The starting design was a 126-residue nanobody that laid all three CDR loops against a largely helical face of a MIP18 family-like domain-containing protein from an unclassified Vulcanisaeta. All structures here were computed, and each effect on binding was judged from the modelled interface, not measured.

Target: MIHENAKGDTNDEINFITNISNNDIIKKLIAIFRAINDPEIPINIYDLGLIYEVSLINNELRIKMTLTAVGCPYWNQIFDEMKKNIINALGNILNINNINIELIIDPPWTPIRMTKYGREMYKTLYGFDPAEQWLKERNEFEEEQEEI

Starting nanobody: QVQLVESGGGLVQAGGSLRLSCAASGRTSDILYMGWFRQAPGKEREIVGAIITVVGKTYYADSVRGRVTISRDYAQNTVYLQMNSLKPEDTAVYYCAASEDDPYGGFSRPEEADYWGQGTQVTVSS

Predicted structure:
């Protein structure tokens, strides 16, 4: 029987850039993101590391993010659901007038962005740690570039 | 800082239904997860189901999936557990639980709860 102390492992560091300093707001944002899965990988968009930045500027909440498959037809539904959930939970608290979600295609997502919990979920589903595999492949590529 | 009070427990015949209520009071605005656990005699406390309060998404243990429904009052201070098609093995003390934070990403283990209710007994007779 393995028990991790869930309250200690993933809240020490958030994995997106933000100008929001209120920790209670950040916790609510993370809970909102964790309720939404990527359409191809059944892991939530926060633990996959798909959220790059969240900024509040002039009553507009701006989110920069990606999806694991940017050609997926469901990303509009995901963005609409996210906007509704943010407005319901935070709209009055932050006096949000608008939410702008920008899909970032370049640079592409890499599995190093995943949280520890996201990598554990992925390993359970697919049998390997995707960040470890990505680092191994990058090291092999770098070794090939150094051959002269 | 948060008080949880369960109600609605009792004796019910197999195949019957029962609705449990959990009223939350105090500083409830920081609650991110609410849910139900149960403890049968001689067993460990286990998740029944939970709701992510800020979005209203619910999830359930496999052992009760399709037989229970978690819902919440529009004012969002009361969470309900509707149990249908009850079986003798559903006999347990049912606890309401809540958490202000779950960095692991799933409110499903007792150690993840910050607050507990006193428990309400559900007994399902043959």
């Amino acid at each position: 029987m393995i028990h991790e102390n869930a309250k200690g492992d993933t809240n020490d560091e958030i994995n997106f850039i933000t100008n929001i300093s209120n920790n209670d707001i950040i916790k609510k944002l993370i809970a909102i993101f964790r309720a939404i899965n990527d359409p191809e990988i059944p892991i939530n968009i926060y633990d996959l590391g798909l959220i790059y930045e969240v900024s509040l500027i002039n009553n507009e909440l701006r989110i920069k993010m990606t999806l694991t498959a940017v050609g997926c037809p469901y990303w509009n539904q995901i963005f609409d659901e996210m906007k509704k959930n943010i407005i319901n939970a935070l709209g009055n608290i932050l006096n949000i007038n608008n939410i702008n979600i920008e899909l970032i295609i370049d640079p592409p997502w890499t599995p190093i962005r995943m949280t520890k919990y996201g990598r554990e979920m992925y390993k359970t589903l697919y049998g390997f740690d995707p960040a470890e595999q990505w680092l191994k492949e990058r090291n092999e590529f770098e070794e090939e570039q150094e051959e002269i | 800082q948060v008080q949880l009070v369960e109600s609605g427990g009792g004796l019910v015949q197999a195949g019957g239904s029962l609705r449990l209520s959990c009223a939350a009071s105090g500083r409830t605005s920081d609650i991110l997860y609410m849910g139900w656990f149960r403890q049968a005699p001689g067993k460990e406390r286990e998740i029944v189901g939970a709701i992510i309060t800020v979005v209203g998404k619910t999830y359930y243990a496999d052992s009760v999936r399709g037989r229970v429904t978690i819902s919440r009052d529009y004012a969002q201070n009361t969470v309900y557990l509707q149990m249908n098609s009850l079986k003798p093995e559903d006999t347990a003390v049912y606890y309401c639980a809540a958490s202000e934070d779950d960095p692991y990403g799933g409110f499903s283990r007792p150690e993840e709860a910050d607050y507990w209710g006193q428990g309400t007994q559900v007994t399902v007779s043959s």

In CDR1, Leu32 rested on target Lys27. CDR2 set Ile52 against target Ala31 and Ala35, and Val55 against target Ile32 and Asn85, while its Lys57 hydrogen-bonded to the Ala35 backbone. In CDR3, Asp101 formed a salt bridge with target Lys27, the Pro103 backbone bonded to target Arg34, and Tyr104 reached target Glu4, Ala6, Tyr117 and Glu120. The same loop held target Lys7 through Ser99, Glu112 and Asp114.

When the first step changed aspartate 102 to threonine and tyrosine 104 to proline, predicted affinity rose sharply. Asp102 had only grazed target Arg34, whereas Thr102 bonded to it through the backbone and nestled against target Lys27 and Ile30. Pro104 kept only target Tyr117 of the tyrosine's partners. The nanobody shifted, releasing its hydrogen bonds to target Lys7. Threonine's methyl group may suit the helix surface, and proline may stiffen the loop, but their contributions were not separated. This became the current lead.

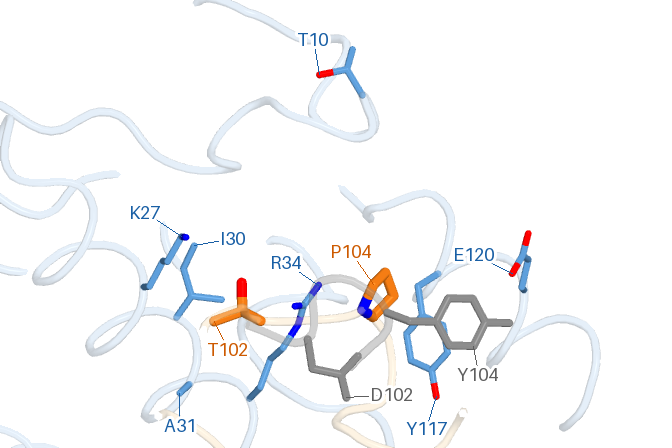
Aspartate 102 to threonine and tyrosine 104 to proline, with old side chains gray, new ones orange, and target residues including Lys27, Ile30, Arg34 and Tyr117 blue. Throughout, dashed lines are the polar contacts of just the one model drawn; some don't hold up in repeat predictions, and the text doesn't count them.

After isoleucine 31 to leucine, isoleucine 52 to valine and threonine 102 to alanine, the complex was predicted to form less readily than the current lead's. Binder position 31 had no lasting contact, and position 52 only brushed the target with either side chain. Ala102 kept target Ile30 and the backbone bond to Arg34 but lost Lys27, suggesting that alanine was too small. The mutations were dropped.

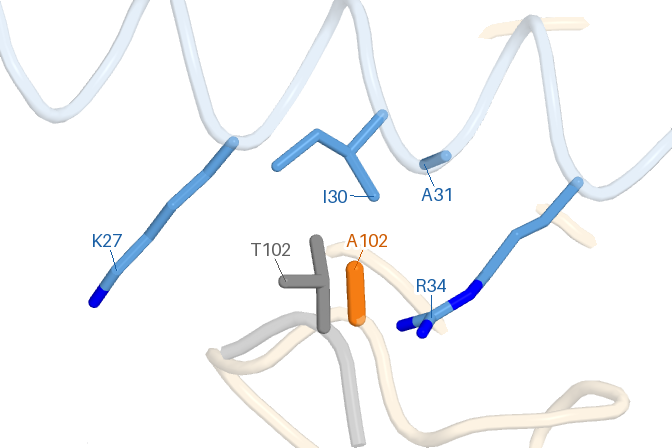
Threonine 102 to alanine, beside target Lys27, Ile30, Ala31 and Arg34.

The computed outcome of lysine 57 to methionine, threonine 102 to tyrosine and proline 103 to tryptophan was a large loss against the current lead. No reliable binding orientation emerged, so the new contacts were unknown. Methionine cannot supply lysine's hydrogen bond to the target Ala35 backbone, and adjacent aromatic rings may have crowded the loop where it met target Arg34.

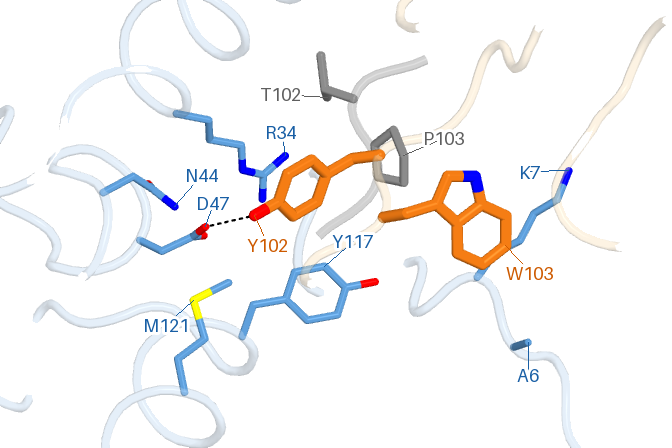
Threonine 102 to tyrosine and proline 103 to tryptophan, with target residues including Lys7, Arg34 and Tyr117.

With isoleucine 52 to valine and threonine 102 to aspartate installed, the nanobody was predicted to be a far inferior binder. Val52 skimmed target Ala31. Asp102 gained a salt bridge to target Arg34 and a hydrogen bond to the Ala31 backbone, but left Lys27 and Ile30. The new polar contacts apparently did not repay the lost packing, and the current lead stood.

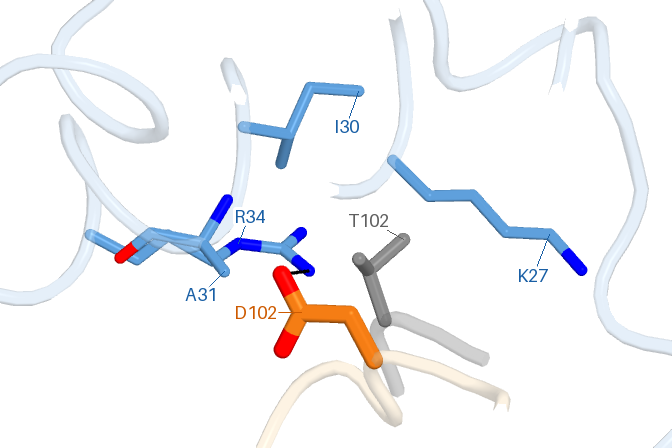
Threonine 102 to aspartate, with target Lys27, Ile30, Ala31 and Arg34.

The modelled interface after methionine 34 to leucine, threonine 102 to aspartate and proline 104 to alanine looked much less stable. Binder position 34 stayed off the target. In a shifted pose, Asp102 retained target Lys27 and Ile30 but lost the backbone bond to Arg34. Ala104 only brushed target Tyr117, although the binder's Gly105 backbone now bonded to that residue. A looser CDR3 was a possible cause, and nothing was carried forward.

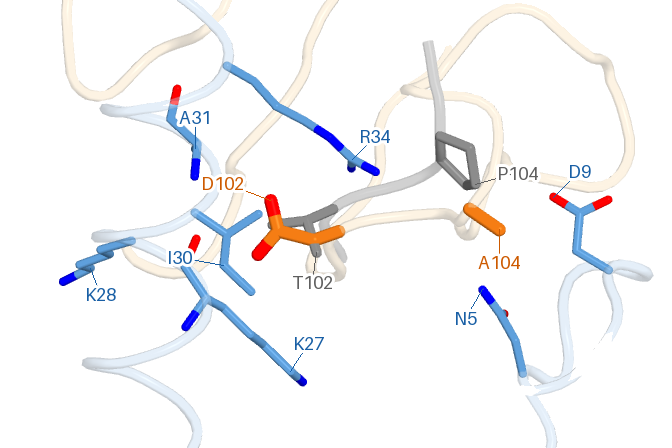
Threonine 102 to aspartate and proline 104 to alanine, with target residues including Asp9, Lys27, Ile30 and Arg34.

Serine 29 to threonine with tyrosine 33 to serine gave a binder expected to hold more loosely than the current lead. Position 29 grazed target Lys28 either way, and position 33 had no consistent contact. Yet the binder's Asp101 lost its bridge to target Lys27, and Thr102 lost its packing. Tyr33 may have supported CDR3 from within the nanobody.

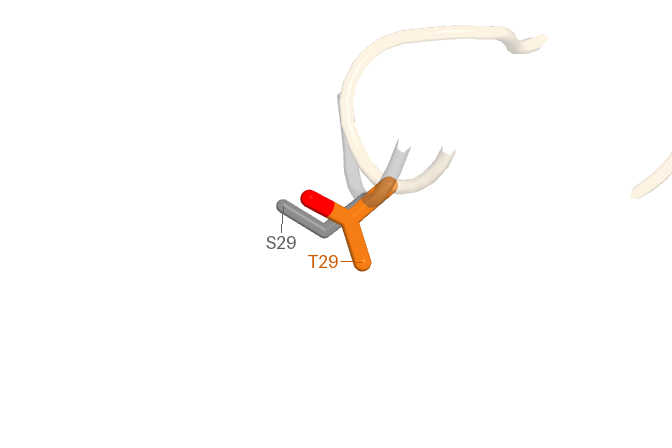
Serine 29 to threonine, with no target residue near enough to draw.

When the next step changed valine 54 to aspartate and proline 103 to tryptophan, predicted affinity fell. Val54 had lain against target Lys28, Ile32 and Ala89; Asp54 paired with the lysine but gave up Ile32. Trp103 reached target Lys7, the pose moved, and binder Thr102 lost its hold on target Lys27 and Arg34. A charge on a largely apolar patch and a displaced loop could each have contributed, and neither mutation was kept.

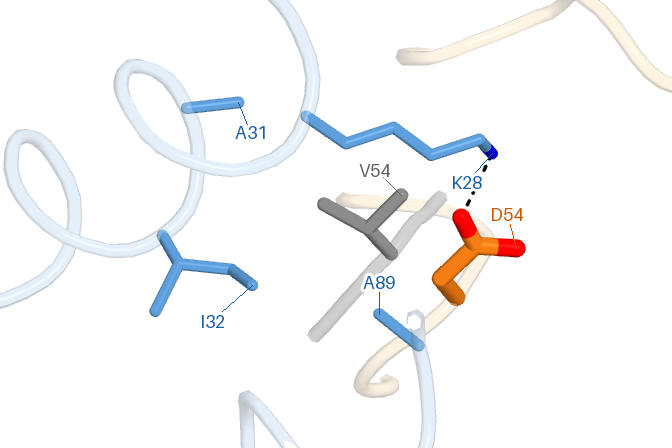
Valine 54 to aspartate, among target Lys28, Ala31, Ile32 and Ala89.

After methionine 34 to leucine and threonine 102 to aspartate, the complex was expected to form less readily than the current lead's. Leu34 stayed clear of the interface, while Asp102 traded target Lys27 and Ile30 for Ala31 and a bridge to Arg34. The same pair had fared worse when accompanied by alanine at binder position 104, which argued for proline there.

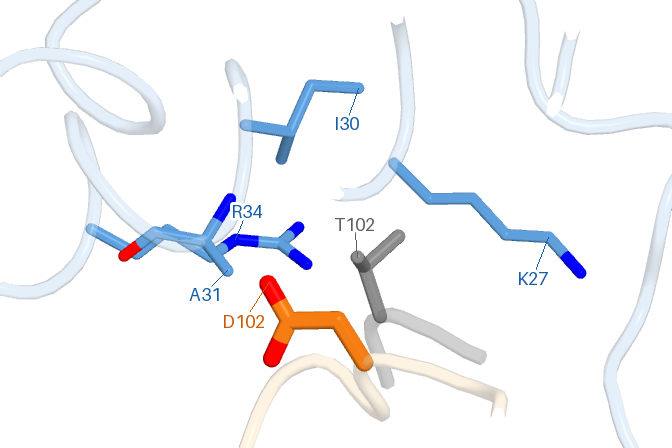
Threonine 102 to aspartate, facing target Lys27, Ile30, Ala31 and Arg34.

Against the current lead, the predicted result of aspartate 30 to lysine, isoleucine 52 to leucine and glutamate 100 to tyrosine was a loss. Lys30 replaced a like-charge approach to target Asp24 with a salt bridge, Leu52 settled on target Ala31, and position 100 remained marginal. However, binder Asp101 let go of target Lys27, and binder Thr102 lost its packing, which probably outweighed those local gains.

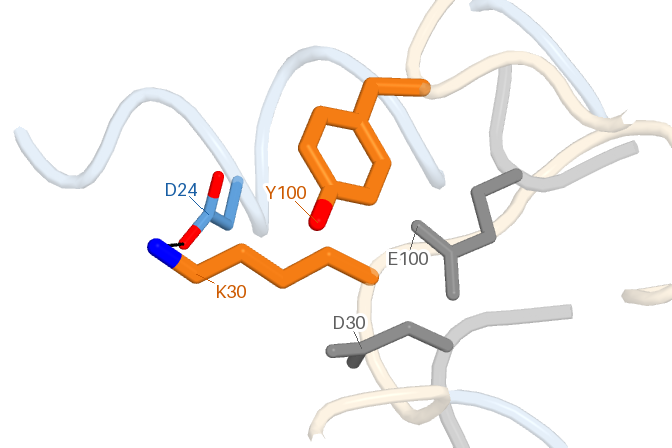
Aspartate 30 to lysine and glutamate 100 to tyrosine, with target Asp24.

Carrying serine 99 to threonine and phenylalanine 107 to leucine, the nanobody was predicted to be a superior binder. Neither position engaged the target steadily, before or after. A salt bridge appeared between binder Asp30 and target Lys28, but the contacts did not explain how these mutations helped; an adjustment of CDR3 shape was one possibility. The variant became the current lead.

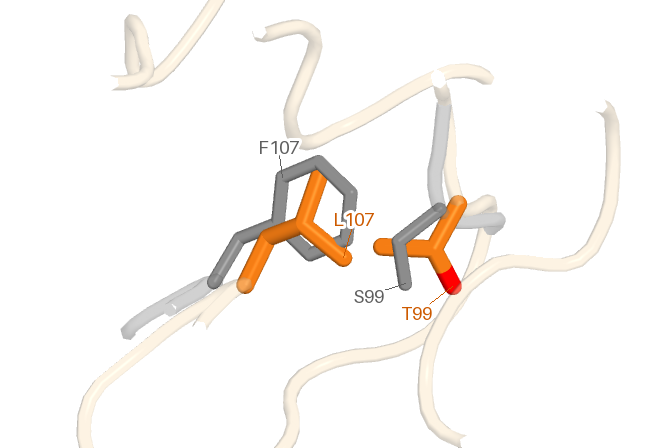
Serine 99 to threonine and phenylalanine 107 to leucine, with no target residue within drawing range.

Following aspartate 30 to asparagine, lysine 57 to valine and proline 103 to glutamate, the computed interface appeared far less stable. Asn30 lacked the bridge to target Lys28, and Val57 touched target Ala35 without bonding to its backbone. Glu103 paired with target Arg34, but the pose shifted, taking binder Val54 off target Ile32 and Ala89 and binder Asp101 off target Lys27. Again a new salt bridge came with losses elsewhere, and the current lead remained.

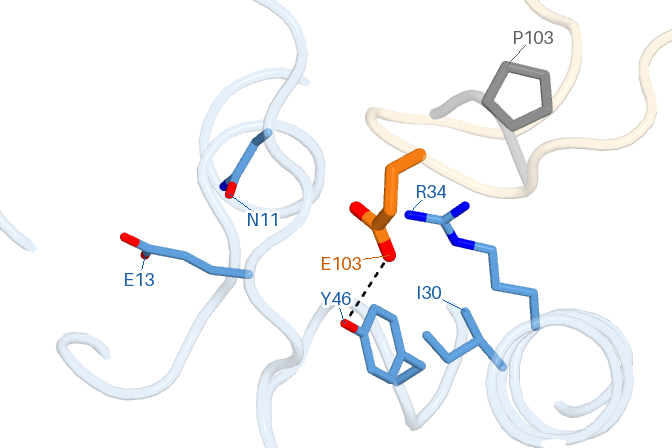
Proline 103 to glutamate, with target residues including Ile30, Arg34 and Tyr46.

Valine 54 to threonine, threonine 102 to glutamate and glycine 105 to alanine produced a binder predicted to be much weaker than the current lead. It could not be placed on the target with confidence. Val54 had covered target Ile32 and Ala89, and Thr102 had covered target Lys27, Ile30 and Ala31, so added polarity may have spoiled either patch. Gly105 had only skimmed target Tyr117.

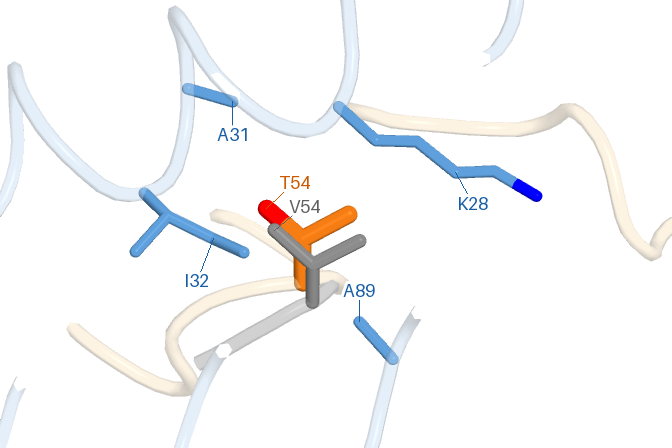
Valine 54 to threonine, overlaid on the earlier design's pose, with target Lys28, Ala31, Ile32 and Ala89.

When leucine 32 to tyrosine and aspartate 101 to tyrosine went in, computed affinity fell steeply. The binding orientation became uncertain, leaving only the old contacts as a guide. Leu32 had leaned on target Lys27 and Lys28, while Asp101 balanced the charge of Lys27. Bulky, neutral rings probably fitted that arrangement poorly, and both were discarded.

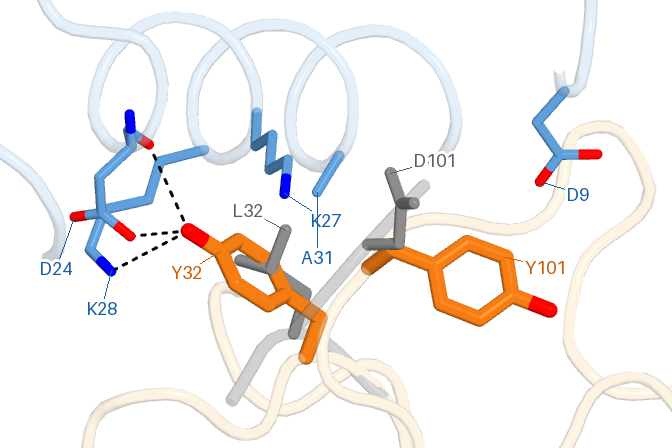
Leucine 32 to tyrosine and aspartate 101 to tyrosine, with target residues including Asp24, Lys27 and Lys28.

After aspartate 30 to arginine, glutamate 100 to aspartate and glycine 105 to leucine, the complex was predicted to form about as readily as before. Arg30 bridged to target Asp24 where aspartate had bridged to Lys28, and the other mutated positions made only glancing contact. As the pose shifted, binder Asp114 paired with target Lys7 and binder Lys57 lost its packing against target Ala35. These exchanges seemed to cancel, so the current lead stayed.

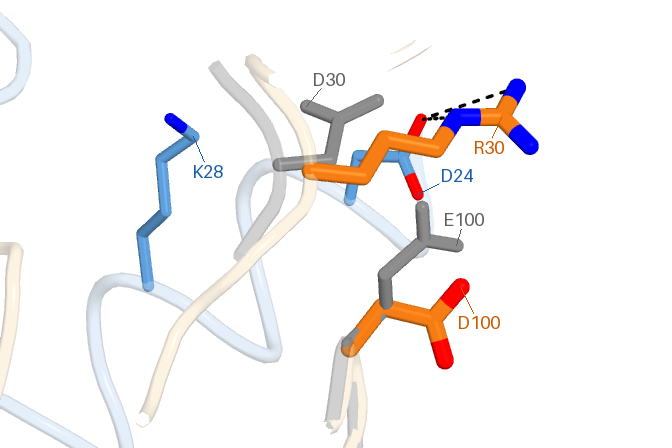
Aspartate 30 to arginine and glutamate 100 to aspartate, with target Asp24 and Lys28.

The predicted outcome of isoleucine 31 to leucine, isoleucine 52 to valine and glutamate 112 to aspartate was a gain over the current lead. Binder positions 31 and 112 made no persistent contact, and Val52 merely brushed target Ala31 where isoleucine had rested on Ala35. Binder Val55 also left Ala35, so the contacts offered no explanation. Leu31 and Val52 had earlier lost alongside Ala102, which cast suspicion on that alanine, though the backgrounds differed. All three mutations were kept.

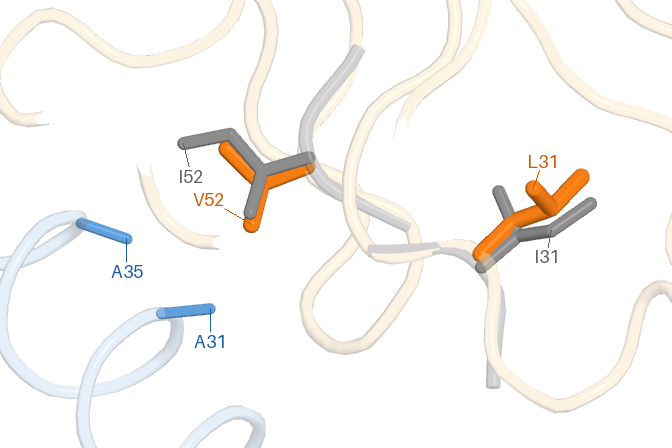
Isoleucine 52 to valine and isoleucine 31 to leucine, with target Ala31 and Ala35.

With valine 52 to tryptophan and proline 104 to methionine installed, the nanobody was expected to be a far poorer binder than the current lead. No dependable placement on the target emerged. Val52 had only grazed target Ala31, but the gap may have been too narrow for an indole ring. Pro104 had rested on target Tyr117, and methionine may have loosened the loop there. Neither mutation was carried forward.

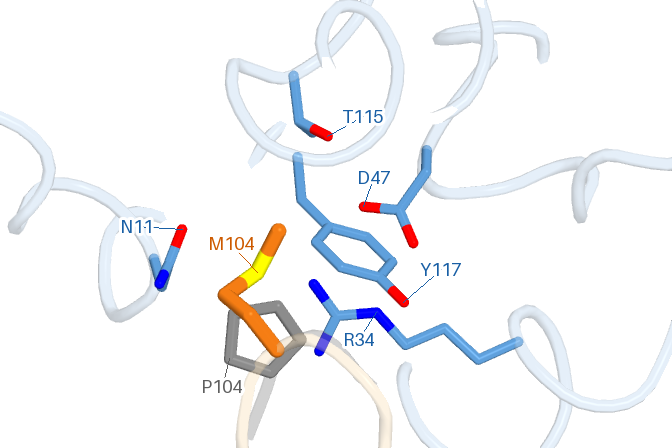
Proline 104 to methionine, overlaid on the earlier design's pose, with target residues including Arg34, Asp47 and Tyr117.

The current lead at the end of these steps was the best design overall, with a confidently modelled interface and far better predicted binding than the start. Its new residues were Leu31, Val52, Thr99, Thr102, Pro104, Leu107 and Asp112.

Final nanobody: QVQLVESGGGLVQAGGSLRLSCAASGRTSDLLYMGWFRQAPGKEREIVGAIVTVVGKTYYADSVRGRVTISRDYAQNTVYLQMNSLKPEDTAVYYCAATEDTPPGGLSRPEDADYWGQGTQVTVSS

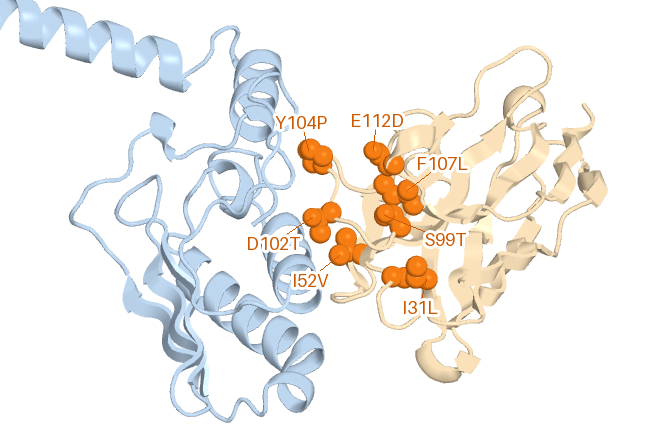
The whole final complex, with the target pale blue, the binder pale orange, and side chains that differ from the start as orange spheres.

The predictions favored compact side chains fitted along the target helix from Lys27 to Ala35. In CDR3, that meant aspartate at 101 to pair with target Lys27, threonine at 102 to cover target Lys27, Ile30 and Ala31 while its backbone bonded to Arg34, and prolines at 103 and 104, the latter against target Tyr117. In the other loops, it meant aliphatic Leu32 on target Lys27 and Lys28, valines at 54 and 55 around target Ile32, and Lys57 as a hydrogen-bond donor to the target Ala35 backbone. Binder position 30, near target Asp24 and Lys28, appeared to tolerate either charge.

The predictions disfavored every variant that replaced Thr102 or Pro104, put aromatic bulk at binder positions 52 or 101 to 103, or made position 54 polar, although these mutations always came with others. New salt bridges did not rescue designs that lost the central packing. Once that packing was in place, the predicted gains came from modest substitutions at or beyond the edge of the interface.